# Fitting a minibinder to a universal stress protein

How can a small protein meet a strand's backbone, oily side chains and charged loops all at once? That is the problem posed by this site on a universal stress protein from Sulfolobaceae.

Target sequence: MRVIIGYDGSEQARRALNFAKNLLIPINPQEIEPLRQPDEIYIVTVINERKQTPDQVVINKEKAKQIQLDALGELRGYSVKAEIVEGKNVSDSILNVCYQIGCDLIIVGSRGLTGVKGAVLGSVSSELLAKTKVPLLVVK

Starting binder: MLKLKFFKSYLEPVKKILEELGIEYKIKKRKRKLKYPDAIEIMEDGDEAIIGGSLESFLKILRFYLEKKKKQGIKVELEPVPDDEYEEEEQ

Predicted structure:
């Protein structure tokens, strides 16, 4: 499968990465008879353009690179591609990457760095759940 | 123990997957509402996730999940919920 993991470096996003290992096939599976071909994982980090000064843009790009390096370390042994994108809406940016690559699955944490008061789902996961045309896995 | 909670109308497709994979399961009836309509809730050892989307699409993802979990040895408990009992109206 081509799989998107939305990743912002939050604890919930990290739990989503680790939960995804229960589903995804690595490059060199330990099983002699793999169920299917290795999955292609696209780690998508969105830099939100709306509330950034020029100096903040530079800082956020460096932060996004560190976030991506962290995800690559967690997914050692998997086929992983880094996708740092800039967008005004995080969920729409994730969906746009999915449509551009022809993704088969989107995986996200239930909440990101910006929590929603009292909600089980954050704004990104709830918007994706309402908008997605492909399967969505939300990890708590 | 792997627990799957979903609308009762999904029960037969879910049972079919488990039976095709040769996975033993039990069906538990509980008075708990479903948190997310049109989704399958997955619980294992404190880990919680949901699979959303169309019925065919999340059955596919559920199948892939179960195929991998089967190789690790699992026991499955199904918790079908009447389709009109969910927590969407929760405040």
């Amino acid at each position: 499968m081509r799989v998107i993991i939305g990743y912002d470096g939050s604890e919930q996003a990290r739990r989503a990465l680790n939960f995804a290992k229960n589903l995804l096939i690595p490059i060199n599976p330990q099983e002699i008879e793999p169920l299917r071909q290795p999955d292609e994982i696209y780690i998508v980090t969105v830099i939100n353009e709306r509330k950034q000064t020029p100096d903040q843009v530079v800082i956020n790009k460096e932060k996004a690179k560190q976030i991506q390096l962290d995800a690559l370390g967690e997914l050692r042994g998997y086929s992983v591609k880094a996708e740092i994108v800039e967008g005004k809406n995080v969920s729409d940016s994730i969906l746009n990457v999915c449509y551009q690559i022809g993704c088969d699955l989107i995986i996200v944490g239930s909440r990101g760095l910006t929590g929603v008061k009292g909600a089980v789902l954050g704004s990104v996961s709830s918007e994706l759940l309402a908008k997605t045309k492909v399967p969505l896995l939300v990890v708590k | 123990m792997l627990k799957l909670k979903f609308f009762k109308s999904y029960l037969e497709p879910v049972k079919k997957i488990l039976e095709e994979l040769g996975i033993e399961y039990k069906i538990k009836k509980r008075k708990r509402k479903l948190k997310y309509p049109d989704a399958i809730e997955i619980m294992e050892d404190g880990d919680e996730a949901i699979i959303g989307g169309s019925l065919e699409s999340f059955l596919k993802i559920l199948r892939f999940y179960l195929e991998k979990k089967k190789k690790q040895g699992i026991k499955v408990e199904l918790e079908p919920v009447p389709d009109d009992e969910y927590e969407e109206e929760e405040q």

The binder lays its fourth strand along a target strand and rests its second helix nearby. All structures here are models, and all effects on binding are calculated from them rather than measured. Each trial is compared with the working design, initially the starting binder.

## E48→N + F64→Y

What happens when binder E48, salt-bridged to target K140, loses its charge, and F64, against target M1 and R36, gains a hydroxyl?

Predicted binding is greatly reduced, and the binder cannot be placed reliably. Losing the charge pair may contribute, but either change could be responsible.

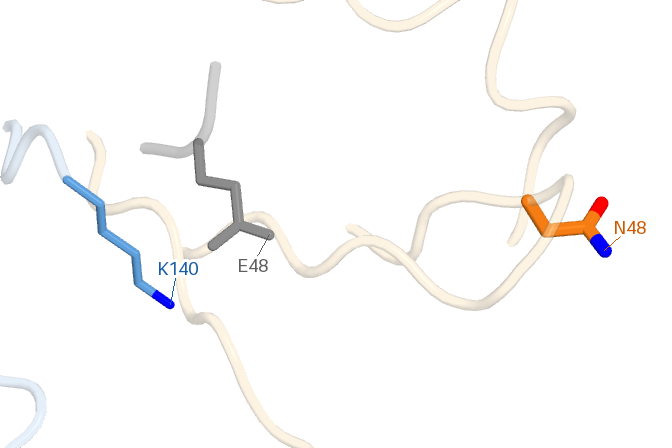
E48→N near target K140, overlaid on the earlier pose, with the old side chain gray, the new orange and the target blue. Each close-up shows one of several predicted models, with close polar atoms joined by dashes; a bond that most other predictions lack is treated as absent in the text.

## D47→Y + K68→W

Can aromatic rings replace binder D47, touching target F19, and K68, hydrogen-bonded to the backbone of target K21 and L24?

The calculation disfavors them. Y47 meets target R15 and F19, while W68 spreads onto target I25, P26 and I32. The added packing may not repay the lysine's lost hydrogen bonds.

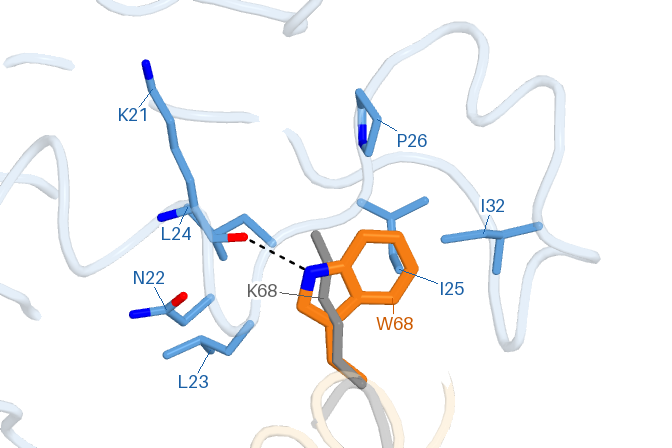
K68→W with target K21 through P26 and I32.

## E67→D + K68→E

What if binder E67, against target L35, shortens, while K68, bonded to the target backbone, reverses charge?

This is a much poorer predicted binder. The pose shifts, E68 pairs with target R36, and D67 only grazes it. A carboxylate cannot donate the lysine's hydrogen bonds, which is a likely cost.

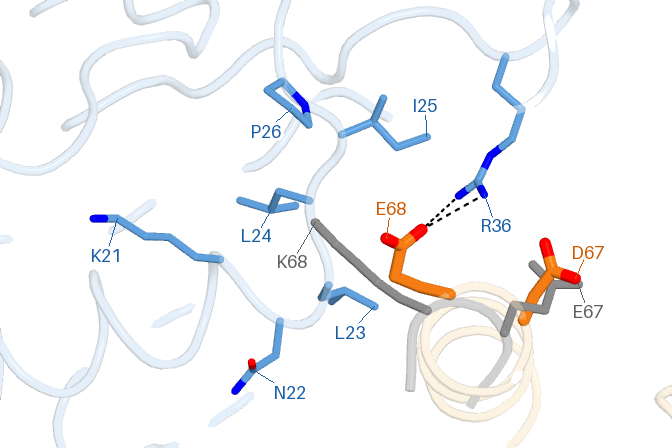
E67→D + K68→E with target K21 through P26 and R36.

## E48→R + E67→K

How do positive charges fare in place of binder E48, paired with target K140, and E67, beside target L35?

They are strongly disfavored by the calculation. R48 keeps its backbone hydrogen bond but probably repels target K140. K67 finds no lasting partner, so lost packing may also matter.

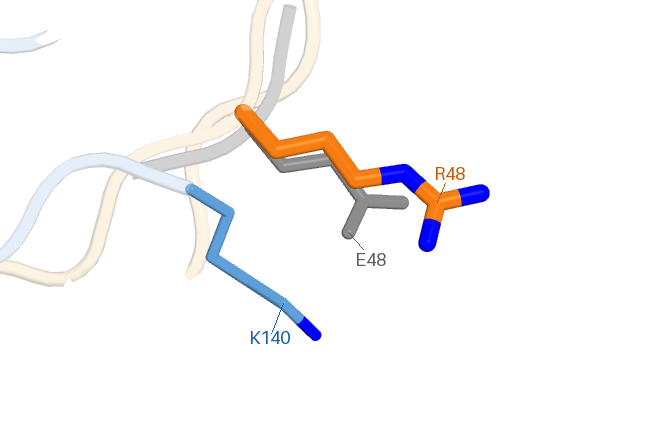
E48→R beside target K140.

## E48→R + A49→R + I50→L + E67→Q

Binder E48, A49 and I50 lie along target V138 through K140, A49 also meets target F19, and E67 touches target L35. What comes of changing them together?

Predicted binding falls sharply, with no dependable pose. Adjacent arginines might crowd the strand and repel target K140.

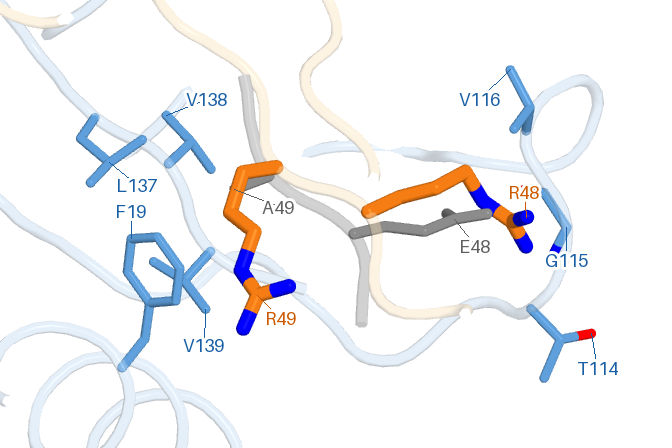
E48→R + A49→R with nearby target residues, including F19, V138 and V139.

## S57→A + Y65→L + E67→L + K71→Q

Binder S57 touches target P135, Y65 meets target F19 and N22, and E67 and K71 contact target L35. Does a less polar helix suit these partners?

The result is a far poorer predicted binder. Its placement is uncertain, so contacts cannot identify the cause.

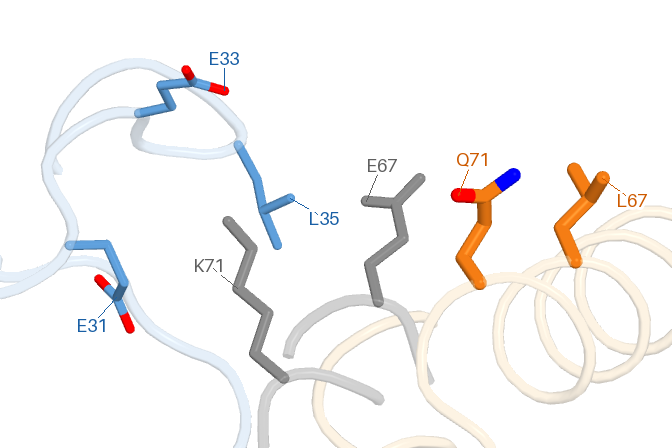
E67→L + K71→Q overlaid on the earlier pose, with target E31, E33 and L35.

## D47→E

What does lengthening binder D47, beside target F19, do?

Predicted binding is essentially unchanged, and the starting binder remains the working design. E47 still touches target F19 and adds a hydrogen bond to target N22, perhaps merely replacing bonds to water.

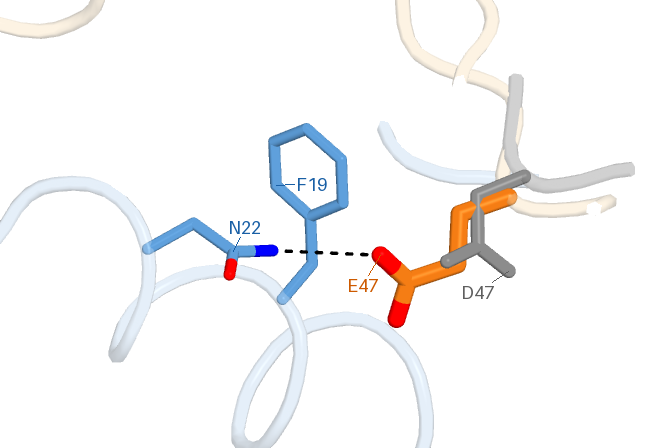
D47→E with target F19 and N22.

## E48→G + I51→D + K68→R + K69→A

Binder E48 pairs with target K140 and K68 bonds to the target backbone, while I51 grazes target L136 and L137 and K69 brushes target N22. What follows their replacement?

The calculation heavily disfavors the combination and yields no trustworthy pose. Glycine and aspartate are poor strand formers, so the pairing strand may be destabilized.

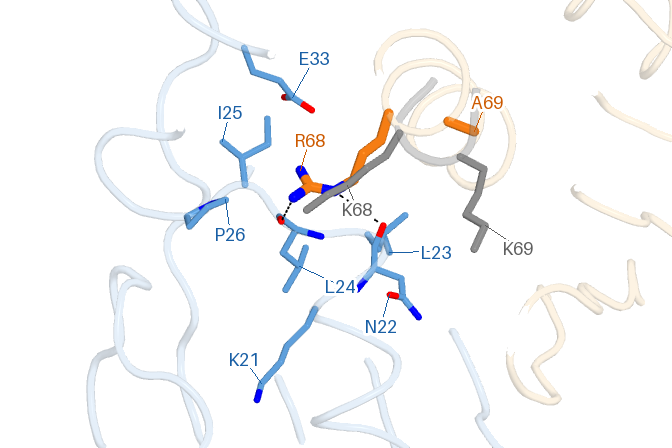
K68→R + K69→A with target K21 through P26 and E33.

## F58→K

Binder F58 has no consistent contact with the target. Does a lysine there make a difference?

Predicted binding is improved, and this becomes the working design. K58 also lacks a steady partner, so contacts do not explain the gain. Lysine may simply suit this part of the helix better.

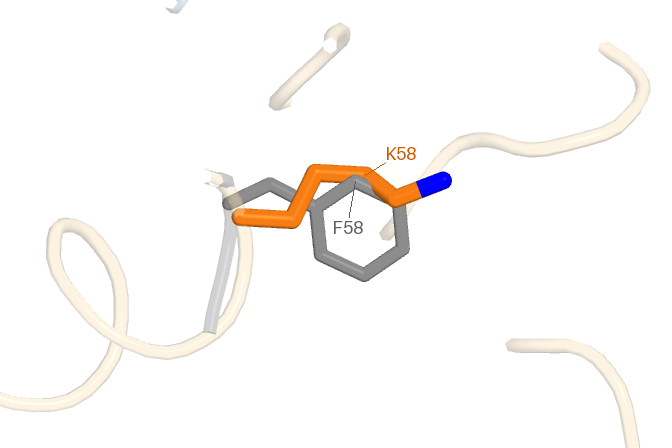
F58→K, with no target residue close enough to draw.

## D47→E + S57→D

Binder D47 now has no regular partner, while S57 rests against target P135. What if the first lengthens and the second turns acidic?

The pair is favored by the calculation and joins the working design. E47 reaches target F19, and D57 stays against target P135. D47→E alone was neutral earlier, hinting at a role for D57, but the background has changed and neither earns sole credit.

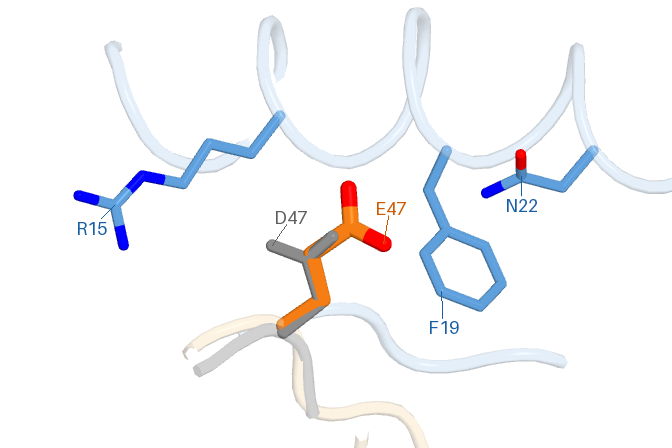
D47→E with target R15, F19 and N22.

## E47→R + I51→L + D57→E + E67→N

Binder E47, D57 and E67 touch target F19, P135 and L35 respectively, and I51 skims the target strand. How do these changes play out?

Predicted binding is reduced. L51 settles against target L137, and E57 and N67 keep their partners. However, R47 leaves target F19 and binder K71 leaves target L35, losses that may outweigh the gain.

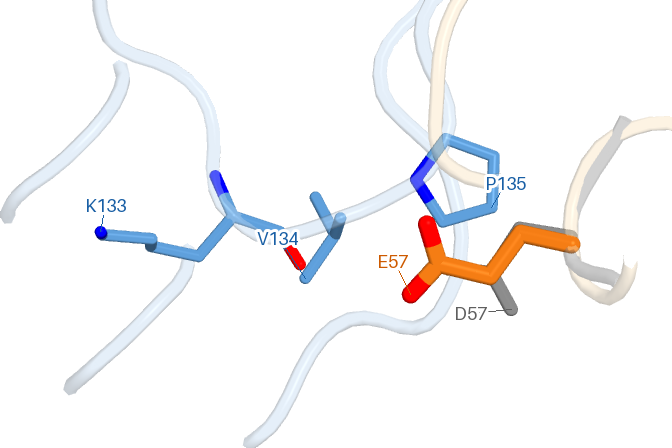
D57→E with target K133, V134 and P135.

## G52→L + K71→V

Can branched, oily residues replace binder G52, backbone-paired with target L136, and K71, against target E31 and L35?

The variant is a much poorer predicted binder, without a credible pose. Leucine may obstruct strand pairing where glycine fits, and valine may be too short to reach the target loop.

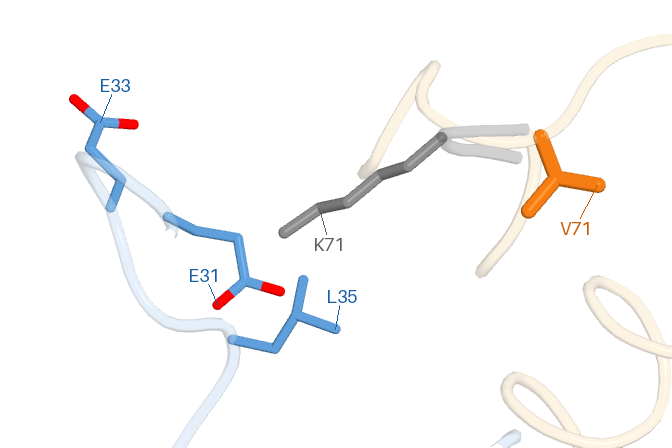
K71→V overlaid on the earlier pose, with target E31, E33 and L35.

## F64→W + E67→A

What about enlarging binder F64, against target M1 and R36, while trimming E67, against target L35?

The calculation disfavors this pair. A67 still touches target L35, while W64 keeps target M1 but loses R36. The larger ring may fit less well, though its effect is not isolated.

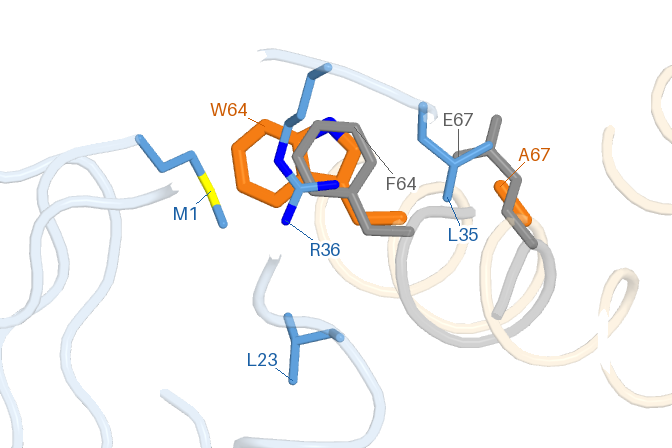
F64→W + E67→A with target M1, L23, L35 and R36.

## E48→L + F64→Y

What if binder E48, backbone-paired with target K140, turns oily, while F64, beside target M1 and R36, becomes tyrosine?

Predicted binding is reduced. Y64 gains hydrogen bonds to target R36 and D39, but the pose shifts: binder E47 now pairs with target K140, and L48 takes over from A49 against target F19 and V139. This slipped strand alignment may cost more than the new bonds return.

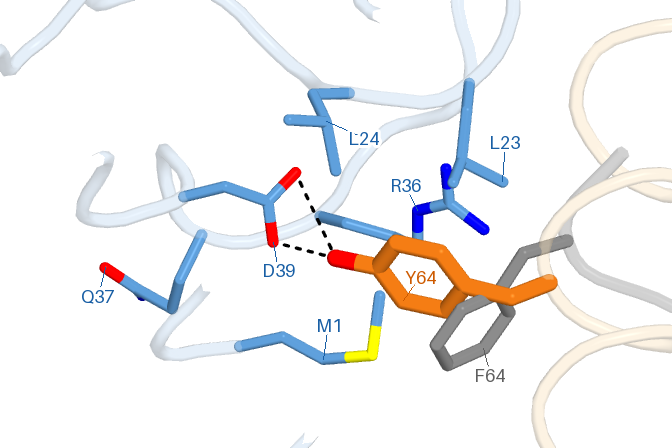
F64→Y with nearby target residues, including M1, L23, R36 and D39.

## Y36→L + I50→M + D57→G + K69→R

Binder Y36 contacts target V120 and L121, I50 meets target V138, D57 touches target P135, and K69 brushes target N22. What do these scattered changes bring?

They give a better predicted binder, which becomes the working design. L36 keeps the same partners, M50 additionally reaches target K140, and R69 rests against target N22. G57 scarcely meets target P135, and E47 leaves target F19. Fuller packing by M50 and R69 is a plausible reason, though no change is tested alone.

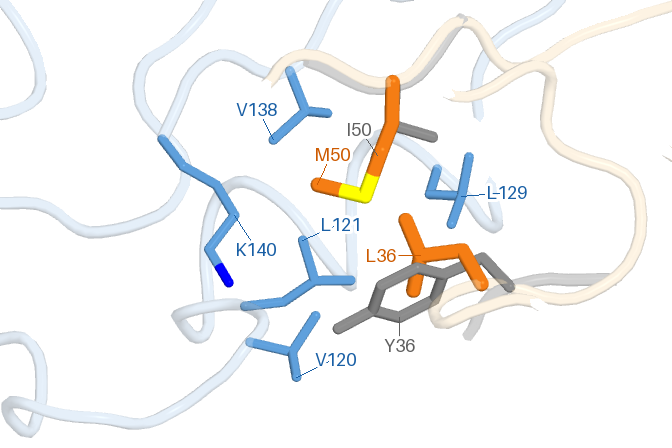
Y36→L + I50→M with target V120, L121, L129, V138 and K140.

## K68→L

Binder K68 bonds to the backbone of target K21 and L24 and lies against target N22, L23 and L35. How does leucine compare?

Predicted binding is greatly reduced, so the lysine stays. L68 holds no lasting contact, and binder L36 and M50 lose some packing too. This lone change suggests that lysine's reach and hydrogen-bonding tip help seat the whole binder.

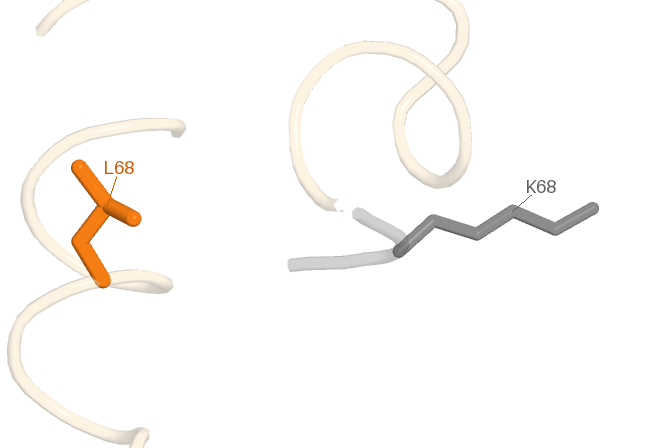
K68→L, with the old binder overlaid on the new pose and no target residue close enough to draw.

## What does this target want from a binder?

The best design carries Y36→L + D47→E + I50→M + S57→G + F58→K + K69→R. It is a far better predicted binder than the start, with a confidently modelled interface.

Final binder: MLKLKFFKSYLEPVKKILEELGIEYKIKKRKRKLKLPDAIEIMEDGEEAMIGGSLEGKLKILRFYLEKRKKQGIKVELEPVPDDEYEEEEQ

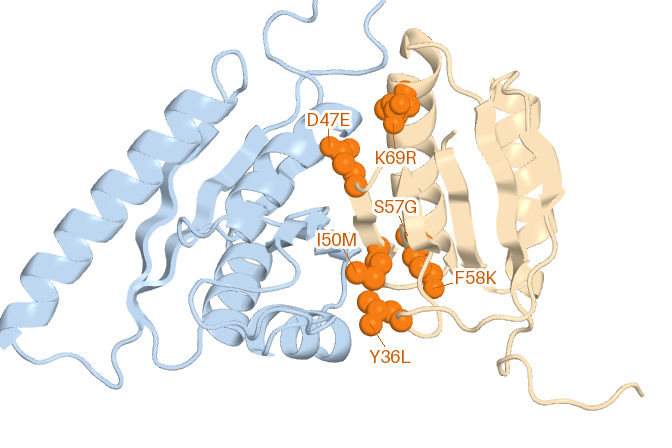
The final complex, with the target pale blue, the binder pale orange and side chains that differ from the start as orange spheres.

The predictions favor a binder strand whose E48, M50 and G52 pair with the backbones of target K140, V138 and L136. Small A49 fits against target F19 and V139, and hydrophobic L36 covers target V120 and L121.

On the binder's helix, they favor oily I61 and F64 around target M1, aromatic Y65 against target F19, and long side chains at 67, 69 and 71 reaching target L35 or N22. The clearest single-change evidence supports K68, which bonds to the target backbone, and K58, which has no steady target contact.

Removing binder K68 is consistently disfavored. Positive charge at 48, bulk at 49 or 52, and larger rings at 64 also look best avoided, although these were tried only alongside other changes.